Q: A tryptophan in a loop rich in proline and arginine marks this site on the target, a cystatin domain-containing protein. The target sequence is: MSSIPDAEPARPWRPQDGPRPTVWTWPRTDRPALRVMSGGQWRHASVIARQDWADGTVRYQVEVDLRGDTATRIALYQWPQPGLAVARRSAHEPTQRVDETWQGDMPHRGPVEAGPRRSGESG

The starting minibinder, 66 residues long, is: GEEYENLSPEEMDEFLTRALKMIERKAGVKFSEEEKDFYKAMYFLIMITNGLSMARKYLRELAAAD

Predicted starting complex, target first:
């Protein structure tokens, strides 16, 4: 019988991977969670963001405690893979984050207007 | 205190530019301007949605990945 392999971390995006990813986030109070196989054990990982890469693949930026101590780390994982599983789904649609907010003086931006975002757990 | 004050966008950009330069030096890599822009955007996103401590962890993981 095959055992579930440890999850394979992804490297950060680079321009040779195509145009920069679209990034999606959830409210801090209702983030999805994954289970990450590490060292033969499922570890809890809180999802910080989803990256939709131009090649159609998805990667999750997570906070995870890979060793079972208090030292969490930030990791990136391609979805799906055998070493990843859903632990919790969010009740909220994710919001696409645009990097203009990085500049600090945008007019009131609030939640993004009805953009073309179709992702989320919607059903 | 004062260390917790929000940096201006320009100050944040300068901080991140210096931090990414240190990562390049330690890891022996060069980031394109497009990569730097994306990593800065991710840092900022994590900071506003998850707090400064989490954003700093993101920088540490960038350093480790390269």
């Amino acid at each position: 019988m095959s055992s579930i392999p440890d999850a394979e971390p992804a490297r950060p995006w680079r321009p040779q991977d195509g145009p920069r990813p679209t990034v999606w986030t959830w409210p801090r109070t209702d983030r999805p969670a994954l289970r990450v196989m590490s060292g033969g054990q499922w570890r809890h990982a809180s999802v910080i963001a989803r990256q939709d890469w131009a090649d159609g693949t998805v990667r999750y930026q997570v906070e995870v405690d890979l060793r079972g101590d208090t030292a969490t780390r930030i990791a990136l994982y391609q979805w799906p893979q055998p070493g990843l599983a859903v632990a919790r789904r969010s009740a909220h649609e994710p919001t696409q984050r645009v990097d203009e907010t990085w500049q600090g003086d945008m007019p009131h931006r609030g939640p993004v207007e009805a953009g073309p975002r179709r992702s989320g757990e919607s059903g | 205190g004062e260390e917790y004050e929000n940096l201006s966008p320009e100050e944040m950009d300068e901080f991140l530019t210096r931090a990414l330069k240190m990562i390049e030096r330690k890891a022996g890599v060069k980031f394109s301007e497009e990569e730097k822009d994306f990593y800065k955007a991710m840092y900022f996103l994590i900071m506003i949605t998850n707090g400064l401590s989490m954003a700093r962890k993101y920088l540490r993981e960038l350093a480790a990945a390269d």

How do they meet?

A: That tryptophan, target W13, lies against the binder's second helix, while the third helix covers target strand residues around I74. All structures and binding outcomes here are computed, and none has been measured. Each trial swaps binder residues in the reference, the best design so far.

Q: Consider M42→R with L45→P. Both old residues touch target V23, and L45 also meets target T25 and R97. Does the pair raise, lower, or preserve binding?

A: It lowers predicted binding sharply, and no reliable pose emerges. Proline probably disrupts the second helix, and arginine may suit a nonpolar contact poorly, but this trial cannot separate them.

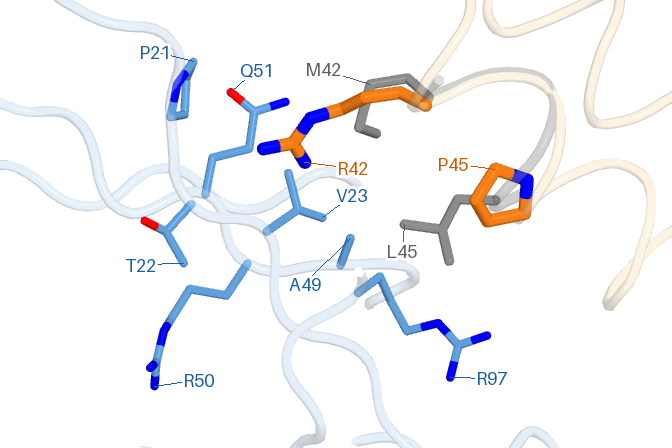
M42→R and L45→P overlaid on the reference pose, with old side chains gray, new ones orange, and target residues, including V23 and R97, blue. These views use one predicted model apiece and draw its polar contacts as dashes; some don't hold up in repeat predictions, and the text doesn't count them.

Q: E35, in the second helix, rests against target R14 and P15 and forms a salt bridge with that arginine. How's binding affected by E35→Q?

A: Positively, in the prediction, so this becomes the reference. Glutamine keeps both neighbors without the salt bridge. The charge seems dispensable, though the contacts don't explain the gain.

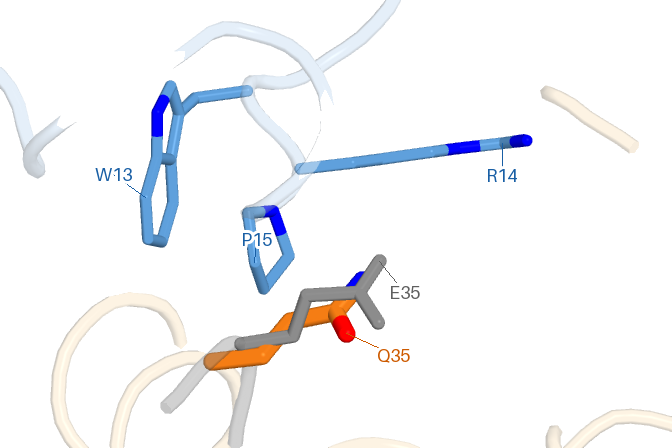
E35→Q beside target W13, R14 and P15.

Q: I23, in the first helix, has no lasting target contact, while Y58, in the third, leans on target I74. Is I23→L with Y58→L expected to increase affinity?

A: No; a decrease is expected. L58 only grazes target Q61 and I74, and nearby contacts rearrange. Leucine may lack the ring's reach, although the swap at 23 could also matter.

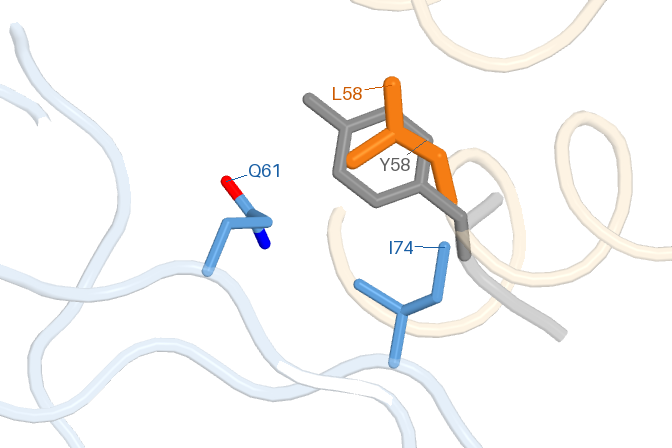
Y58→L beside target Q61 and I74.

Q: Q35 touches target R14 and P15, and F38 nestles among target W13, R20, P21 and V23. Is it true that Q35→E with F38→R would leave binding unaffected?

A: No, predicted binding would drop steeply, with no dependable pose. Restoring E35 undoes the earlier gain, but the larger loss likely comes from putting a charge where an aromatic ring fits.

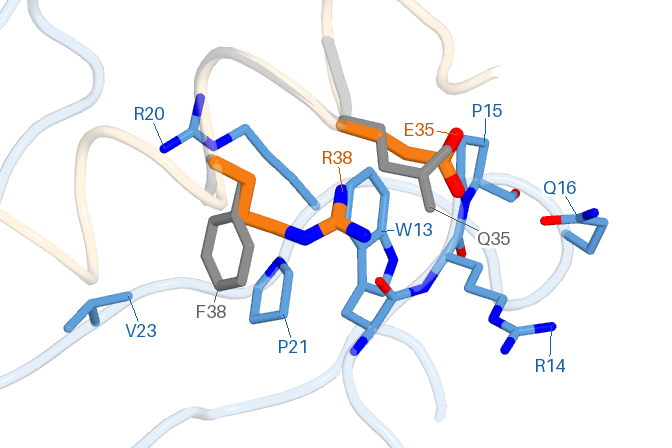
Q35→E and F38→R overlaid on the reference pose, near target W13, R14, P15 and R20.

Q: K57, in the third helix, hydrogen-bonds to the backbone of target T72. With K57→W, plus F38→I beside target W13, is binding tightened or loosened?

A: Greatly loosened, by the look of the prediction, which cannot place the binder with confidence. Branched isoleucine may be a poor substitute for a flat ring, but the bulky tryptophan could share the blame.

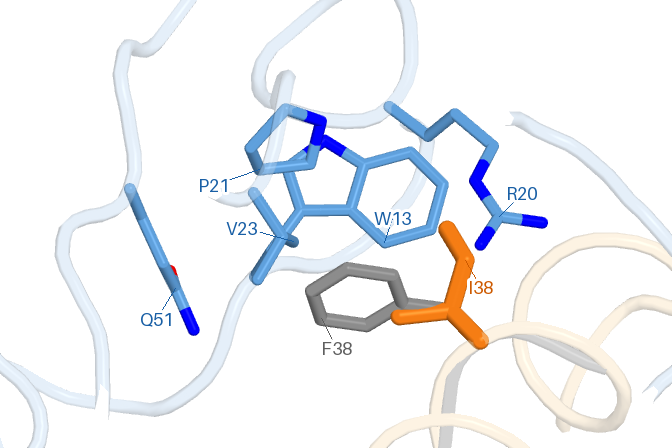
F38→I overlaid on the reference pose, among target W13, R20, P21 and V23.

Q: K57 and Y58 hold target T72 and I74, respectively. Does the variant with K57→L and Y58→L outperform the reference?

A: No, it is predicted to underperform badly, and its pose is uncertain. Leucine side chains offer neither hydrogen bonds nor an aromatic face, which may weaken the third helix's hold.

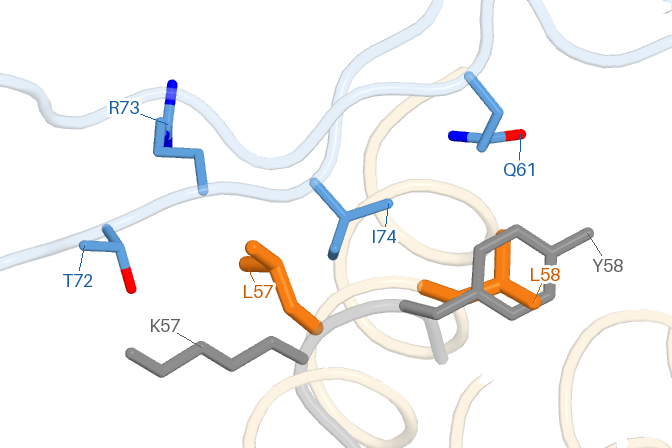
K57→L and Y58→L overlaid on the reference pose, near target Q61, T72 and I74.

Q: Consider L16→I with E61→D. L16, in the first helix, touches target W102; binder E61 forms a salt bridge with target R73 and lies against I74. Does binding rise, fall, or hold?

A: It falls in the model. I16 loses steady contact, as does binder D13 with target W102. D61 loses the salt bridge and only brushes target I74. Aspartate may be too short, though either swap could be responsible.

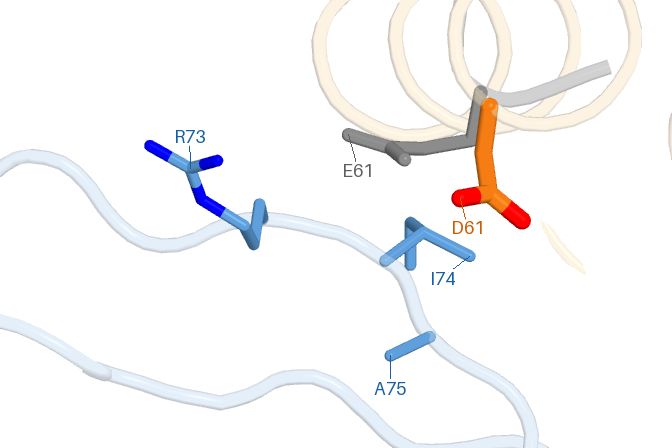
E61→D beside target R73 and I74.

Q: M54, in the third helix, sits against target E63 and I74, and the terminal D66 skims target R14. How's binding affected by M54→L with D66→Q?

A: Favorably, as computed, and both swaps enter the reference. L54 keeps those neighbors and adds target I48, while Q66 has no lasting contact. Compact leucine may fit better between the two isoleucines, but neither swap is tested alone.

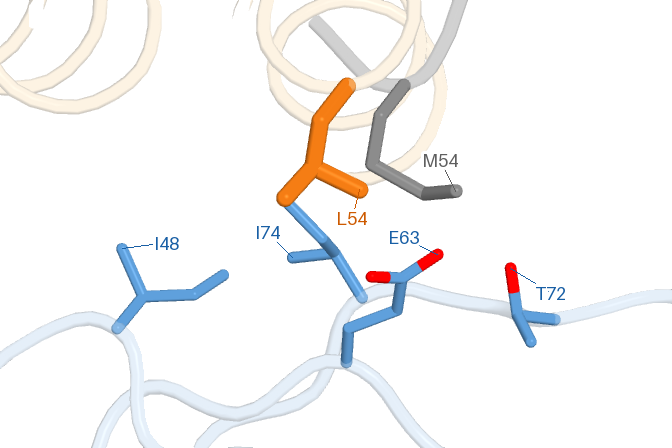
M54→L among target I48, E63 and I74.

Q: Q35 now touches target P15, and L54 meets target I48, E63 and I74. Is Q35→L with L54→Y expected to increase affinity?

A: No; a large decrease is expected. L35 adds target W13, and Y54 hydrogen-bonds to target E63 but loses I48. Tyrosine may be too bulky here, though the contacts don't explain so large a loss.

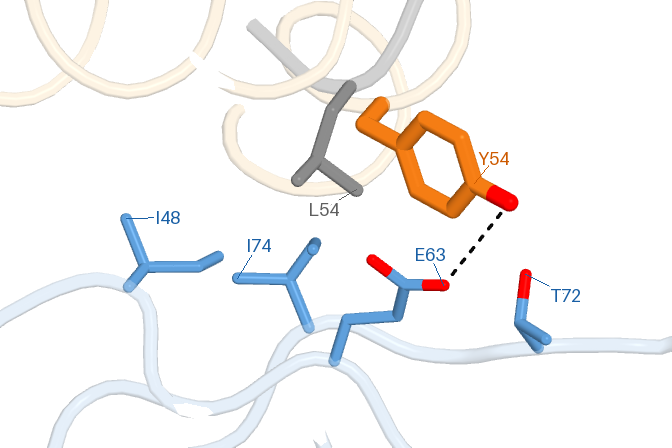
L54→Y among target I48, E63 and I74.

Q: D37 just reaches target R20, and F38 still lies among target W13, R20, P21 and V23. Would D37→E with F38→E leave binding unaffected?

A: No, modelled binding would drop heavily, and the binder shifts. E37 stays peripheral, while E38 loses target V23 and forms a salt bridge with target R97. That ion pair apparently cannot make up for the ring's nonpolar packing.

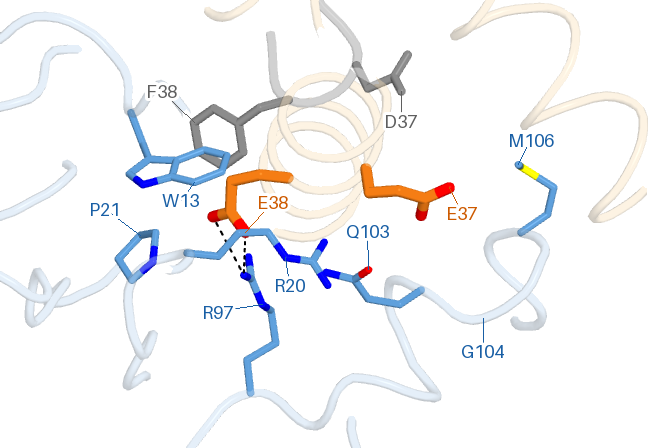
D37→E and F38→E near target W13, R20, P21 and R97.

Q: N50 hydrogen-bonds to target R31 and touches target I48, while Q66 has no steady partner. With N50→Q and Q66→D, is binding tightened or loosened?

A: Loosened, going by the prediction. Q50 keeps both partners and adds a backbone hydrogen bond with target R28, and D66 grazes target R11. The contacts offer no clear reason, and either swap may carry the cost.

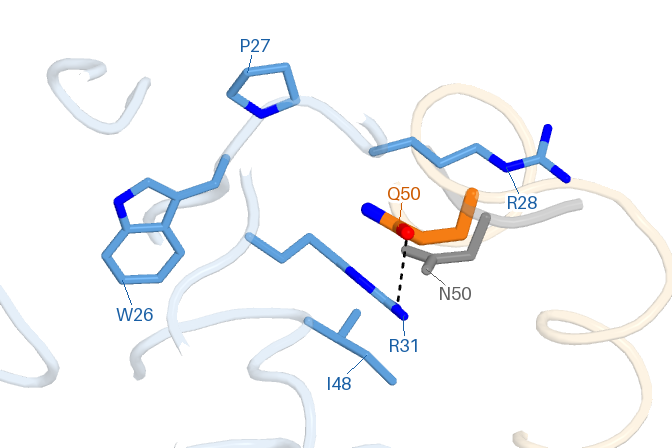
N50→Q beside target R28, R31 and I48.

Q: T49 makes a backbone hydrogen bond with target R28, and Y58 covers target Q61 and I74. Does the variant with T49→Q and Y58→N outperform the reference?

A: No, its computed binding is far poorer, with no trustworthy pose. Every variant lacking Y58 so far fares worse, suggesting that the ring matters, although each carries a second swap.

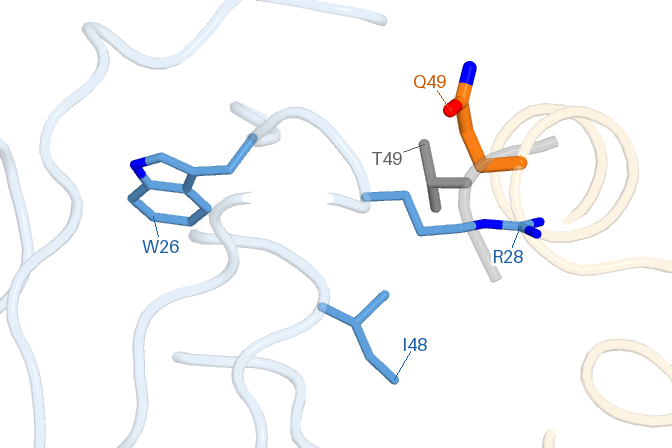
T49→Q overlaid on the reference pose, near target W26, R28 and I48.

Q: Consider I48→E with L54→A. The binder's own I48 hardly reaches target R28, while L54 contacts target I48, E63 and I74. Does this raise, lower, or preserve binding?

A: It raises predicted binding, making this the reference. E48 forms a salt bridge with target R97, A54 keeps only target I74, and binder K57 settles against target T72. The new ion pair, a closer fit allowed by alanine, or both may account for it.

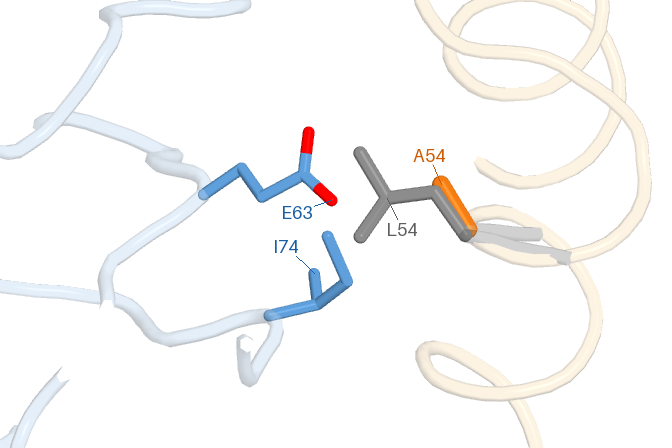
L54→A near target E63 and I74, with the earlier binder overlaid on the new pose.

Q: N50 now hydrogen-bonds to target R31 and E63 and touches target I48; S53 has no regular partner. How's binding affected by N50→M with S53→H?

A: It isn't, really, in the model, so the reference stays. M50 lies against target I48 and E63, H53 stays free, and binder T49 gains contact with target R31 and I48. Added packing may offset the lost hydrogen bonds.

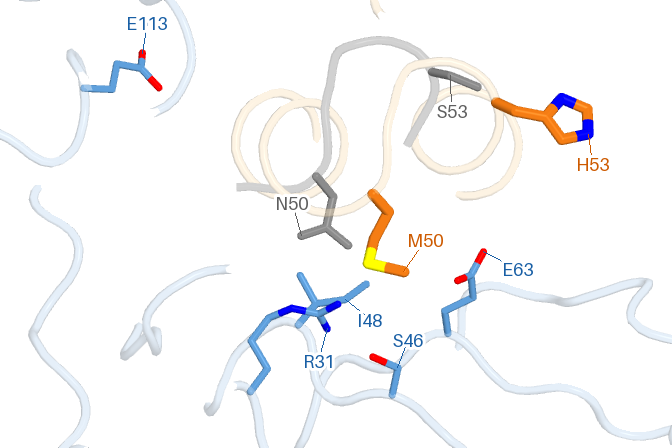
N50→M and S53→H with target R31, I48 and E63.

Q: M42 rests on target V23 and Q61. Is M42→R alone expected to increase affinity?

A: No; a large decrease is expected, and no convincing pose remains. Arginine is thus damaging even without the proline at 45, probably because it buries a charge against the target's valine.

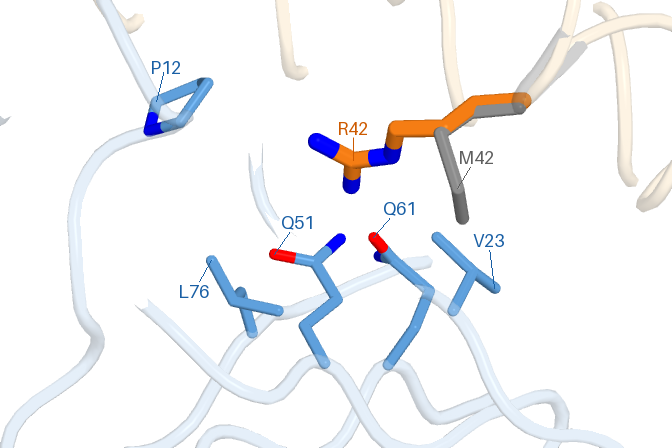
M42→R overlaid on the reference pose, near target V23, Q51 and Q61.

Q: A41, in the second helix, lightly brushes target R20 and D99. Is it true that A41→D would leave binding unaffected?

A: Yes, predicted binding is essentially unaffected, and the swap is not kept. D41 forms a salt bridge with target R20 but sits near the negative target D99, so attraction and repulsion plausibly cancel.

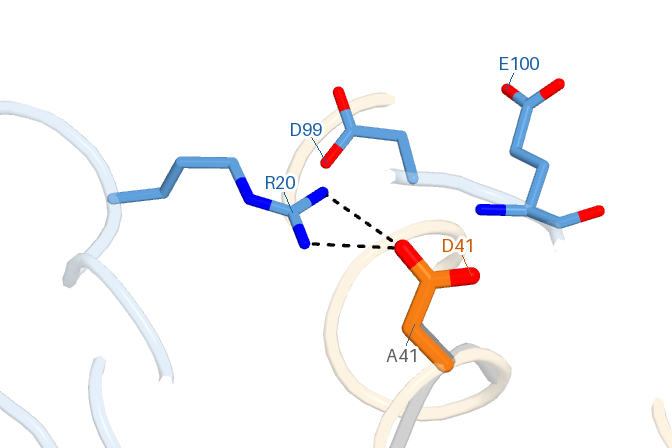
A41→D beside target R20 and D99.

Q: Which design ranks best overall?

A: The one carrying E35→Q, I48→E, M54→A and D66→Q, which is predicted to bind far better than the start, with a confidently modelled interface. Its sequence is: GEEYENLSPEEMDEFLTRALKMIERKAGVKFSEEQKDFYKAMYFLIMETNGLSAARKYLRELAAAQ

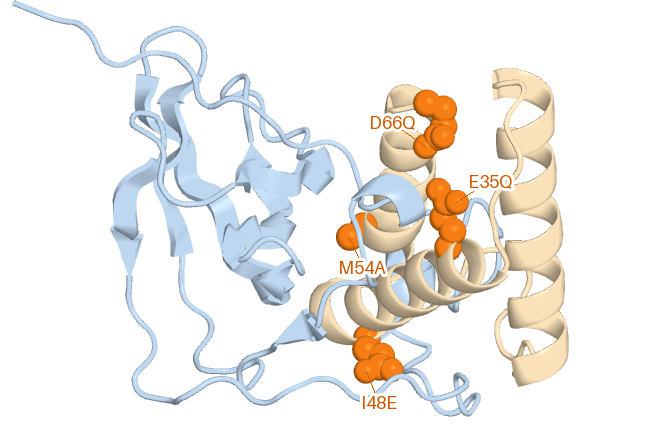
The whole final complex, with the target pale blue, the binder pale orange, and side chains that differ from the start as orange spheres.

Q: What does this target want from a binder?

A: The predictions favor a nonpolar center on the second helix: aromatic F38 against target W13, R20, P21 and V23, and uncharged M42 against target V23 and Q61, with L45 alongside. On the third helix they favor the Y58 ring over target Q61 and I74, and a compact residue at 54.

Around that center, they favor neutral glutamine at 35, glutamates at 48 and 61 reaching target R97 and R73, and K57 hydrogen-bonding to target T72. Binder positions 41 and 53 look more tolerant, and 50 gives mixed results.

They disfavor charge at 38, arginine at 42, proline within the second helix, a bulky ring at 54, and shorter side chains at 58 or 61. Only positions 35, 41 and 42 are swapped alone, so the other preferences are inferred from paired swaps.